Student: The target is an OmpR/PhoB-type domain-containing protein from Streptosporangiales.

Target sequence: MTTLHVAGRGIEIRTGTWAINVLGPLEARCGGRLVALPPRRRGLLALLALRAGSMVTADQLVDGLWGEDAPPTALRTLHAHIAKLGAALGEVGGERAIRRLDPGYALAADAVRVDRDWFEELATGGLRHSAAGRYAEAARSFARGLALWRGPALSGCPVHGWAVAEADYLEGLRLQAYEGLFAARLAAGLRDTTVGEVERLVAEHPLRERLWELLIVALQVNGRSGDAHRTYRRARRTLIDELGVEPGEGLRHVVAGVLRGVADPRPLLRLAPASGHPQSRRAS

Starting minibinder: MTNEEIIKKIVKIVDEGGFGMYSRILSFLEEAAKKKTKEEFKELFEQYNEFIQAYAEGKLPGLFSGDDPKFLHLFILNQVLTDMVEIEKKMN

The predicted pose of the binder on its target:
């Protein structure tokens, strides 16, 4: 148990577990205290957090900190950074979080919580709910996972090599979670709140065809068939201008449904039937 | 706004989730702090900490809708506590 002082008064805060945030700029917090770290030690903590609970070898840490530009003294420098990081984490209380596990180091699984782990669990839960036709539950699970994001993964963090690939992987999962969220909202009948949000993401990711599909369907199910058709033309023009390709099968399927007057988002987005349909249960 | 209303607003933002959850909470708390003395903000912090302790002890069932990973909301609420510490440091 750690005592935190606010305006000169001691207040008990339960501690012993670190909160490490990687879904944005790296942050480390324990017992109401933000840990201030210089850039190299922030990079080191990020590398350990990306593998929380597992050993990261000294060679992997050198690669993540310096990439191909590691100095001859890299191992000695790494050991010094580990010692200083451990000391900095110890100053704010809690259990010693870094364990030496020859030939490397690990953040102890019982000493830390990493926001990525909850995001991945919530995104997986959203996919599971969607597959079962539980779209309100899916939308809630995706939205809660996405709420953990504070910016681009490890933004401003001086990491290299495999750590950059891991950050890119997380950004891909973020976009997939948004796509899952919007599909689930449409299937659950939450139509008005979706158009503006999808439109913003389409502007940010204009070559991601699934986002265009979601926008067109959101417009269609809100009775905006003219806008849905105009949006398809915008998507097609964008893909031709930027990539020299025609829209893929998914986009063509959606616009064909728009032209036939289909207003049910589930067949347009090729989603599972809603939970509780007797025919669906017998057919599976 | 009373401290109870402020805490209820934080819970509502966390329960809704979505884009910029942490930023919305931080902005809300910064605006609330502008309307308070340092002592009044300390009172908010104490009440919020008592709220977190009650939640962690299981005394507030059903506070958040749906099924969620174990300890997720406690993790988020503790991060808000950290934000309040940083805000209090800047009050002068």
């Amino acid at each position: 148990m750690t005592t935190l002082h606010v305006a000169g008064r001691g207040i008990e805060i339960r501690t012993g577990t670190w909160a490490i945030n990687v879904l944005g700029p790296l942050e480390a917090r324990c017992g109401g205290r933000l840990v201030a770290l210089p850039p190299r030690r922030r990079g080191l903590l990020a590398l350990l957090a990306l593998r929380a609970g597992s050993m990261v070898t000294a060679d992997q840490l050198v690669d993540g900190l310096w990439g191909e530009d590691a100095p001859p003294t890299a191992l000695r420098t790494l050991h010094a950074h580990i010692a200083k990081l451990g000391a900095a984490l110890g100053e704010v209380g809690g259990e010693r979080a870094i364990r030496r596990l020859d030939p490397g180091y690990a953040l102890a699984a019982d000493a830390v919580r990493v926001d990525r782990d909850w995001f991945e669990e919530l995104a997986t839960g959203g996919l599971r709910h969607s597959a079962a036709g539980r779209y309100a539950e899916a939308a809630r699970s995706f939205a809660r996972g996405l709420a953990l994001w504070r910016g681009p993964a490890l933004s401003g963090c001086p990491v290299h090599g495999w750590a950059v690939a891991e950050a890119d992987y997380l950004e891909g999962l973020r976009l997939q979670a948004y796509e899952g969220l919007f599909a689930a909202r449409l299937a659950a009948g939450l139509r008005d709140t979706t158009v503006g949000e999808v439109e913003r993401l389409v502007a940010e990711h204009p070559l991601r065809e699934r986002l265009w599909e979601l926008l067109i369907v959101a417009l269609q199910v809100n009775g905006r068939s003219g806008d849905a058709h105009r949006t398809y033309r915008r998507a097609r023009r964008t893909l031709i201008d930027e990539l020299g390709v025609e829209p893929g099968e998914g986009l063509r399927h959606v616009v064909a449904g728009v032209l036939r007057g289909v207003a049910d988002p589930r067949p347009l987005l090729r989603l599972a039937p809603a939970s509780g349909h007797p025919q669906s249960r017998r057919a599976s | 706004m009373t401290n109870e209303e402020i805490i209820k607003k934080i819970v509502k933002i966390v329960d809704e989730g979505g884009f910029g959850m942490y930023s919305r909470i931080l902005s809300f708390l910064e605006e609330a702090a502008k309307k308070k003395t340092k002592e009044e903000f300390k009172e908010l912090f104490e009440q919020y900490n008592e709220f977190i302790q009650a939640y962690a002890e299981g005394k507030l069932p059903g506070l958040f809708s749906g099924d969620d990973p174990k300890f997720l909301h406690l993790f988020i609420l503790n991060q808000v506590l950290t934000d309040m510490v940083e805000i209090e440091k800047k009050m002068n």

Every structure and outcome here is a computed prediction rather than a measurement.

What does binder mutation F19P do in the first round?

Tutor: Predicted affinity rises sharply, and this becomes the baseline. In a binder loop, F19 lies against target R200, whereas proline meets target L146 and Y178. Its compact ring probably suits that hydrophobic patch and may steady the loop.

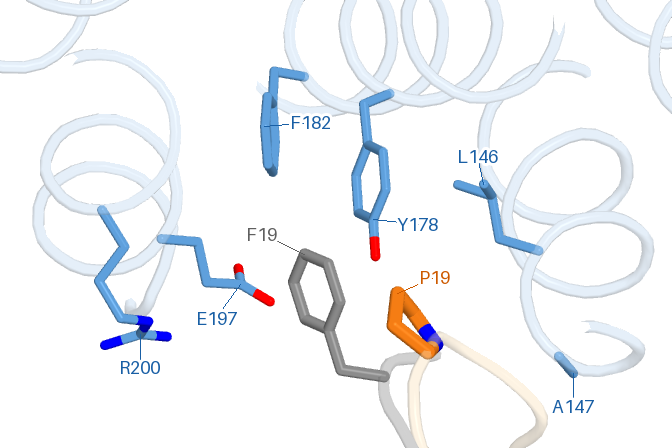
F19P near target L146, Y178 and R200, with the old side chain gray, the new one orange and target residues blue. Here and below, any dashes link polar atoms that lie close in one sampled model; the text counts only contacts that most of the models share.

Student: What about A56G with F75V?

Tutor: The pair makes a much poorer predicted binder, with no reliable placement on the target. Binder A56 in helix 3 has no steady contact, while F75 in helix 4 rests against target A19, R113, D115 and W118. Valine may underfill that site and glycine may loosen its helix, but their effects cannot be separated.

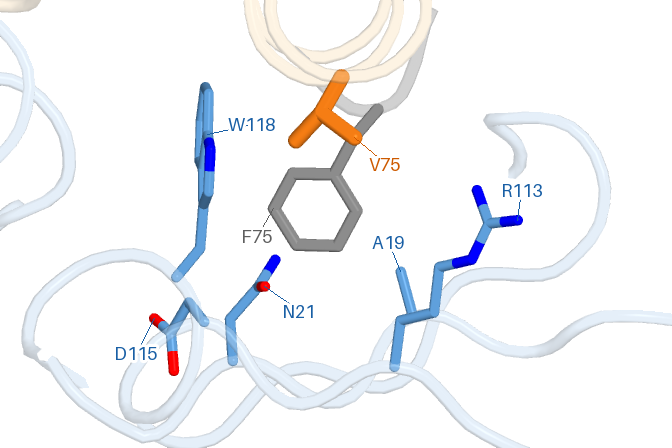
F75V near target A19, R113, D115 and W118.

Student: And I76K?

Tutor: Predicted affinity falls steeply. I76, in binder helix 4, touches target L148, and the lysine variant's position is uncertain. A charge is probably unwelcome against that leucine.

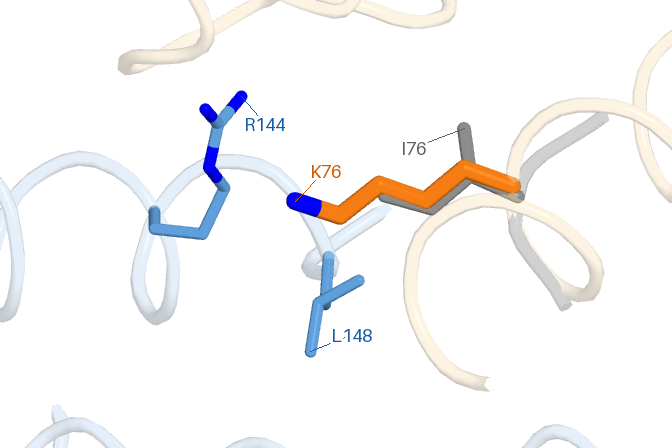
I76K laid onto the baseline pose, near target R144 and L148.

Student: How does E16L fare?

Tutor: Predicted affinity is about level, so the baseline stays. E16 in binder helix 1 has no lasting target contact, and leucine only grazes target A143, presumably burying too little surface to matter.

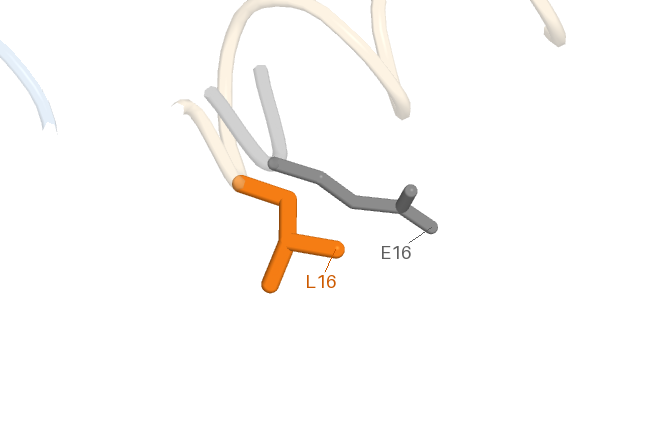
E16L, with no target residue close enough to be drawn.

Student: What happens with S65Q and L72Y together?

Tutor: Predicted binding hardly changes, and neither is kept. Binder loop residue 65 trades hydrogen bonds to target R140 for a backbone hydrogen bond with R144. In helix 4, tyrosine retains leucine's contacts with target W118 and L122 and adds R144 and L148. However, binder V14 and D15 lose backbone hydrogen bonds with R144, so gains and losses may cancel.

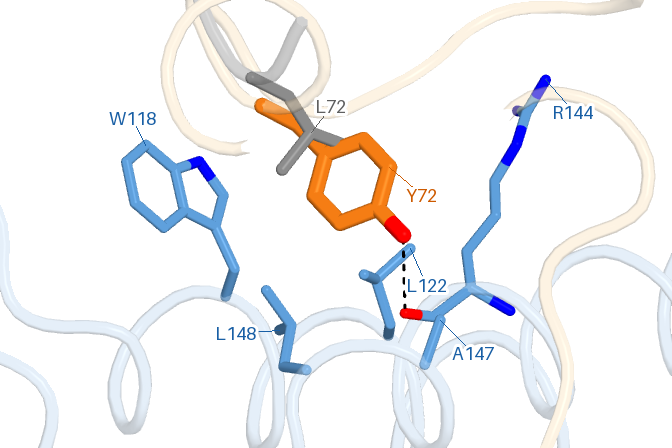
L72Y among target W118, L122, R144 and L148.

Student: What does D15F do?

Tutor: It gives a poorer predicted binder. D15, in binder helix 1, forms salt bridges with target R140 and R144. Phenylalanine preserves the backbone hydrogen bond with R144 but cannot pair with either charge, which likely explains the drop.

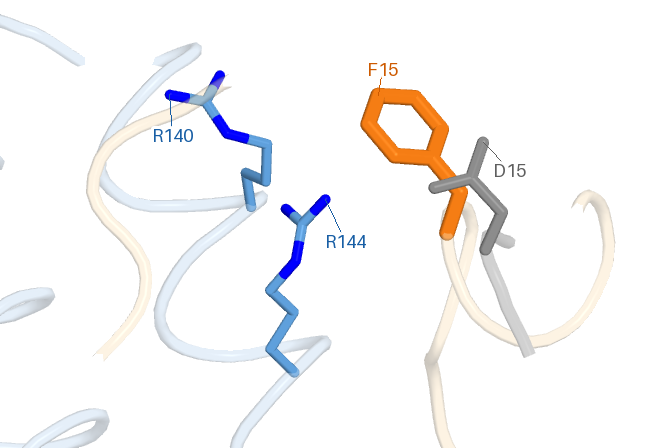
D15F beside target R140 and R144.

Student: And S65T?

Tutor: Predicted affinity holds roughly steady, and serine stays. Both residues carry a hydroxyl, and threonine reproduces this binder loop's hydrogen bonds with target R140. Its extra methyl group seems to add nothing.

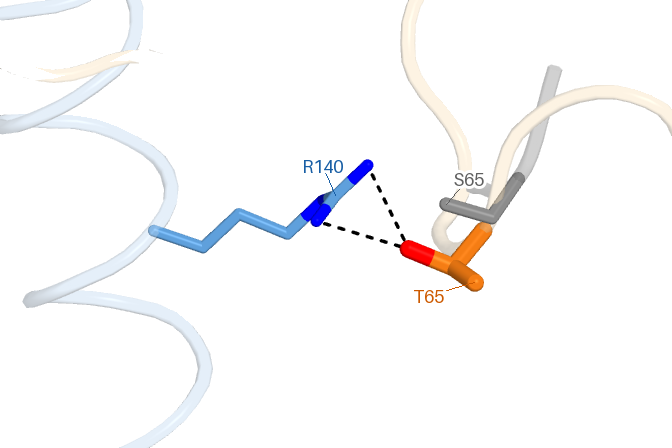
S65T beside target R140.

Student: How about N49S with E57Q?

Tutor: Predicted affinity falls. Both sit in binder helix 3 without steady target contacts in the baseline. Afterward, S49 just brushes target G10 and Q57 still has no partner, so local contacts explain little. Farther off, binder Q79 loses hydrogen bonds with target R29 and R150, which may matter but cannot be traced to either mutation alone.

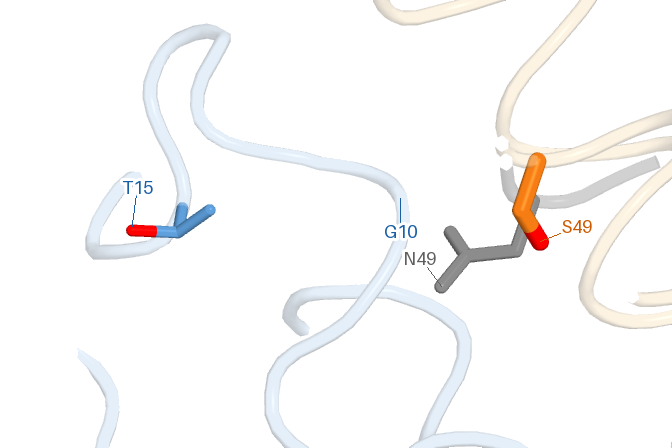
N49S near target G10 and T15.

Student: What comes of D15I plus P69I?

Tutor: This is a far poorer predicted binder, and its placement is uncertain. The binder gives up the aspartate that pairs with target R140 and R144, along with a loop proline that leans on target W118. Lost charge pairing, a reshaped loop or both could be responsible.

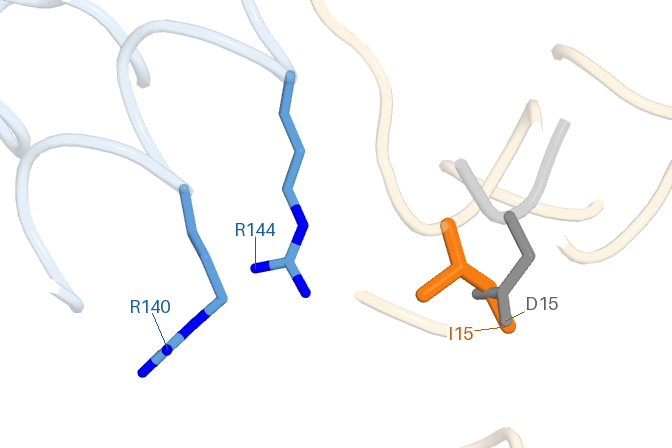
D15I beside target R140 and R144.

Student: And the round with N78Y?

Tutor: Predicted affinity drops. N78 in binder helix 4 scarcely reaches target T15, while tyrosine lies against target G31 and G32. Meanwhile, binder D83 loses its salt bridge with target R29, and binder E86 loses contact with target L34. The bulky ring may gain its contacts at the expense of more useful ones.

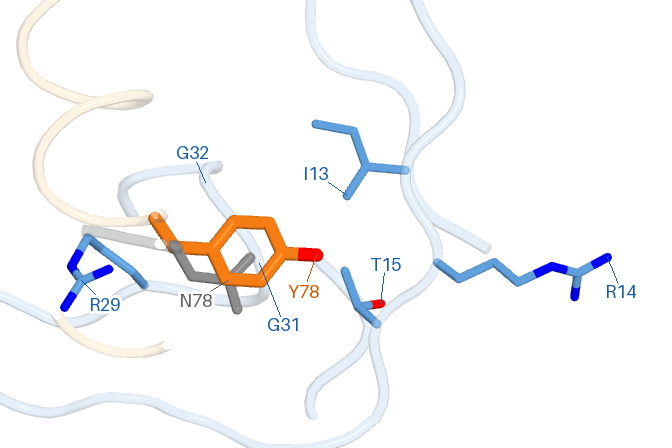
N78Y near target T15, R29, G31 and G32.

Student: What happens with F75Q and T82D?

Tutor: Together they give a much poorer predicted binder, with no dependable pose. Both sit in binder helix 4, where F75 meets the patch around target W118 and T82 touches target R29, G32, R33 and L34. More polar replacements may suit these sites poorly, but neither mutation can be blamed alone.

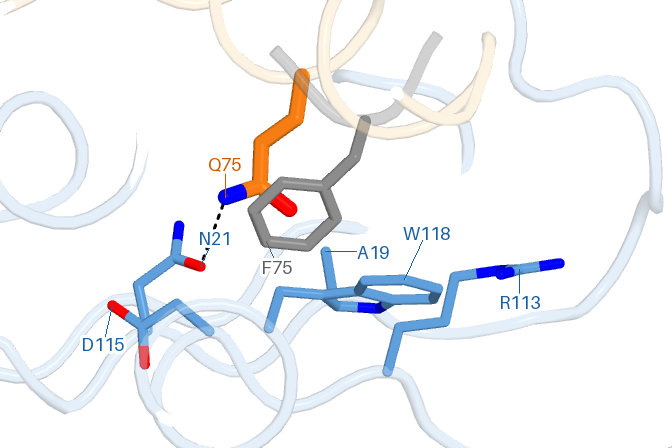
F75Q near target A19, R113, D115 and W118.

Student: What about Y22F?

Tutor: Predicted affinity falls a long way. Either ring, in binder helix 2, touches target L148 and R150, so direct contacts do not explain it. Elsewhere, binder Q79 loses its hydrogen bond to target R150, and binder D83 its salt bridge to target R29. The tyrosine hydroxyl might support that polar network indirectly.

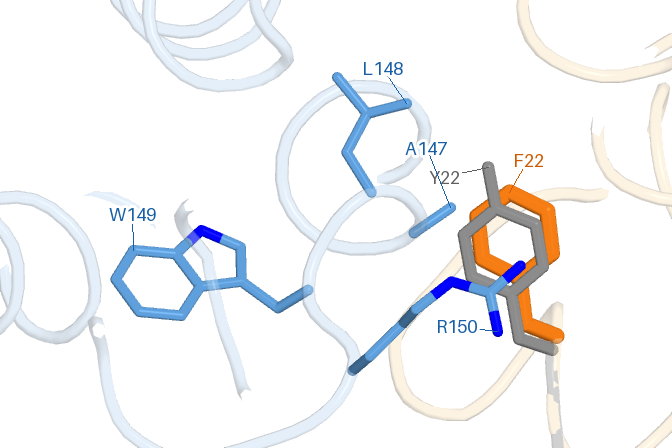
Y22F beside target L148, W149 and R150.

Student: How do G18E and F71E fare together?

Tutor: They make a better predicted binder, which becomes the baseline, with P19 retained. In the binder loop, G18's backbone hydrogen bond with target A143 gives way to a salt bridge between E18 and target R185. Binder G17 also gains a backbone hydrogen bond with target R144. In helix 4, E71 touches target W118, as phenylalanine does. The new charge pair is a plausible cause, though neither mutation is assessed alone.

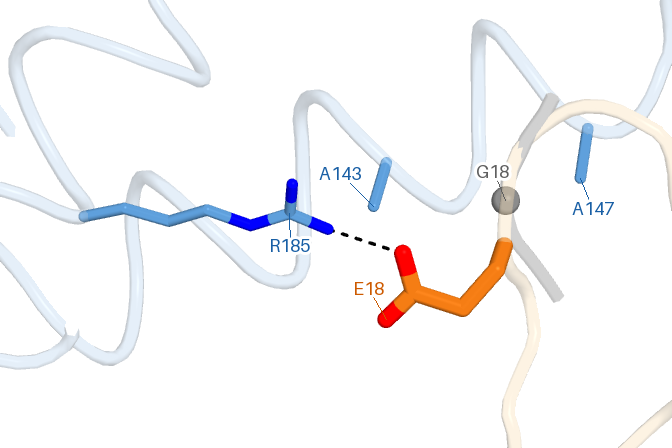
G18E near target A143, A147 and R185.

Student: What does K42L do?

Tutor: It leaves predicted affinity essentially unchanged and is not kept. K42 in binder helix 3 contacts target V6, A7 and R9, with its positive charge close to the arginine's. Leucine removes that like-charge pairing and still touches V6 and R9, but loses A7, perhaps an even trade.

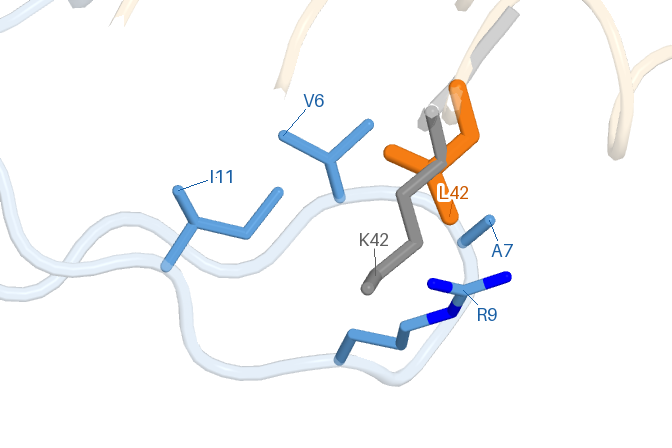
K42L near target V6, A7 and R9.

Student: And E46W with F75V?

Tutor: The result is a poorer predicted binder. In binder helix 3, tryptophan lies against target R9 and I11 but forfeits E46's salt bridge with R9. Valine at binder position 75 reaches only target A19, losing R113, D115 and W118. Either loss could contribute, although every variant replacing F75 fares worse, suggesting that the site favors a large ring.

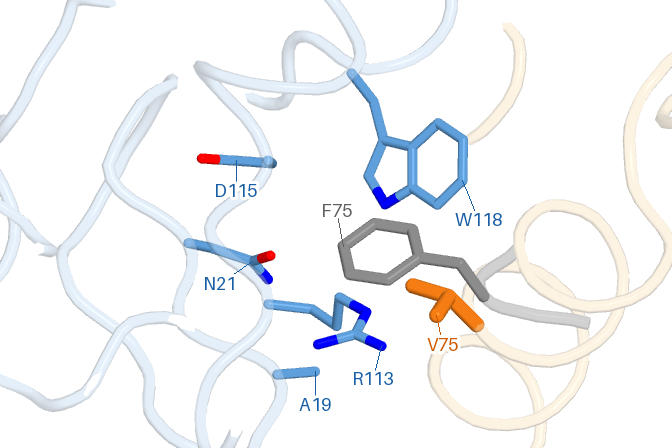
F75V beside target A19, R113, D115 and W118.

Student: Which design is best overall?

Tutor: The one carrying G18E, F19P and F71E, a far better predicted binder than the start.

Final sequence: MTNEEIIKKIVKIVDEGEPGMYSRILSFLEEAAKKKTKEEFKELFEQYNEFIQAYAEGKLPGLFSGDDPKELHLFILNQVLTDMVEIEKKMN

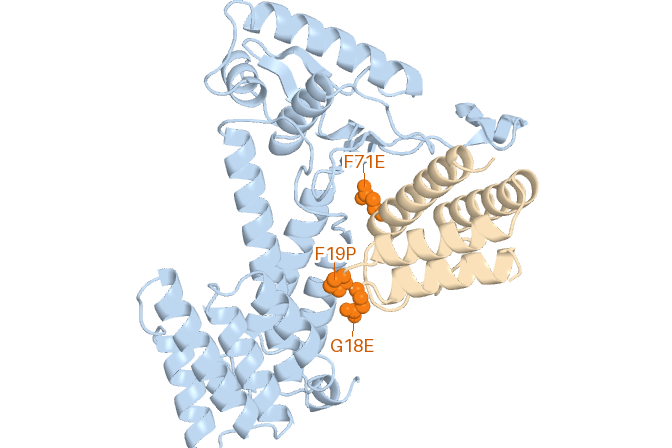
The whole final complex, with the target pale blue, the binder pale orange and the side chains changed by G18E, F19P and F71E as orange spheres.

Student: What does this target want from a binder?

Tutor: The predictions favor a compact proline at binder position 19 against target L146 and Y178, tyrosine at 22 beside target L148 and R150, a large hydrophobic ring at 75 by target W118, and a nonpolar residue at 76. Around these, they favor polar or acidic partners for the target's arginines: binder D15 near R144, Q79 and D83 at R29 and R150, and E18 at R185, supported only together with E71. Binder positions 16, 42 and 65 tolerate the replacements tried. The predictions disfavor shrinking F75, putting lysine at 76, removing Y22's hydroxyl, making position 15 hydrophobic or placing a bulky ring at 78.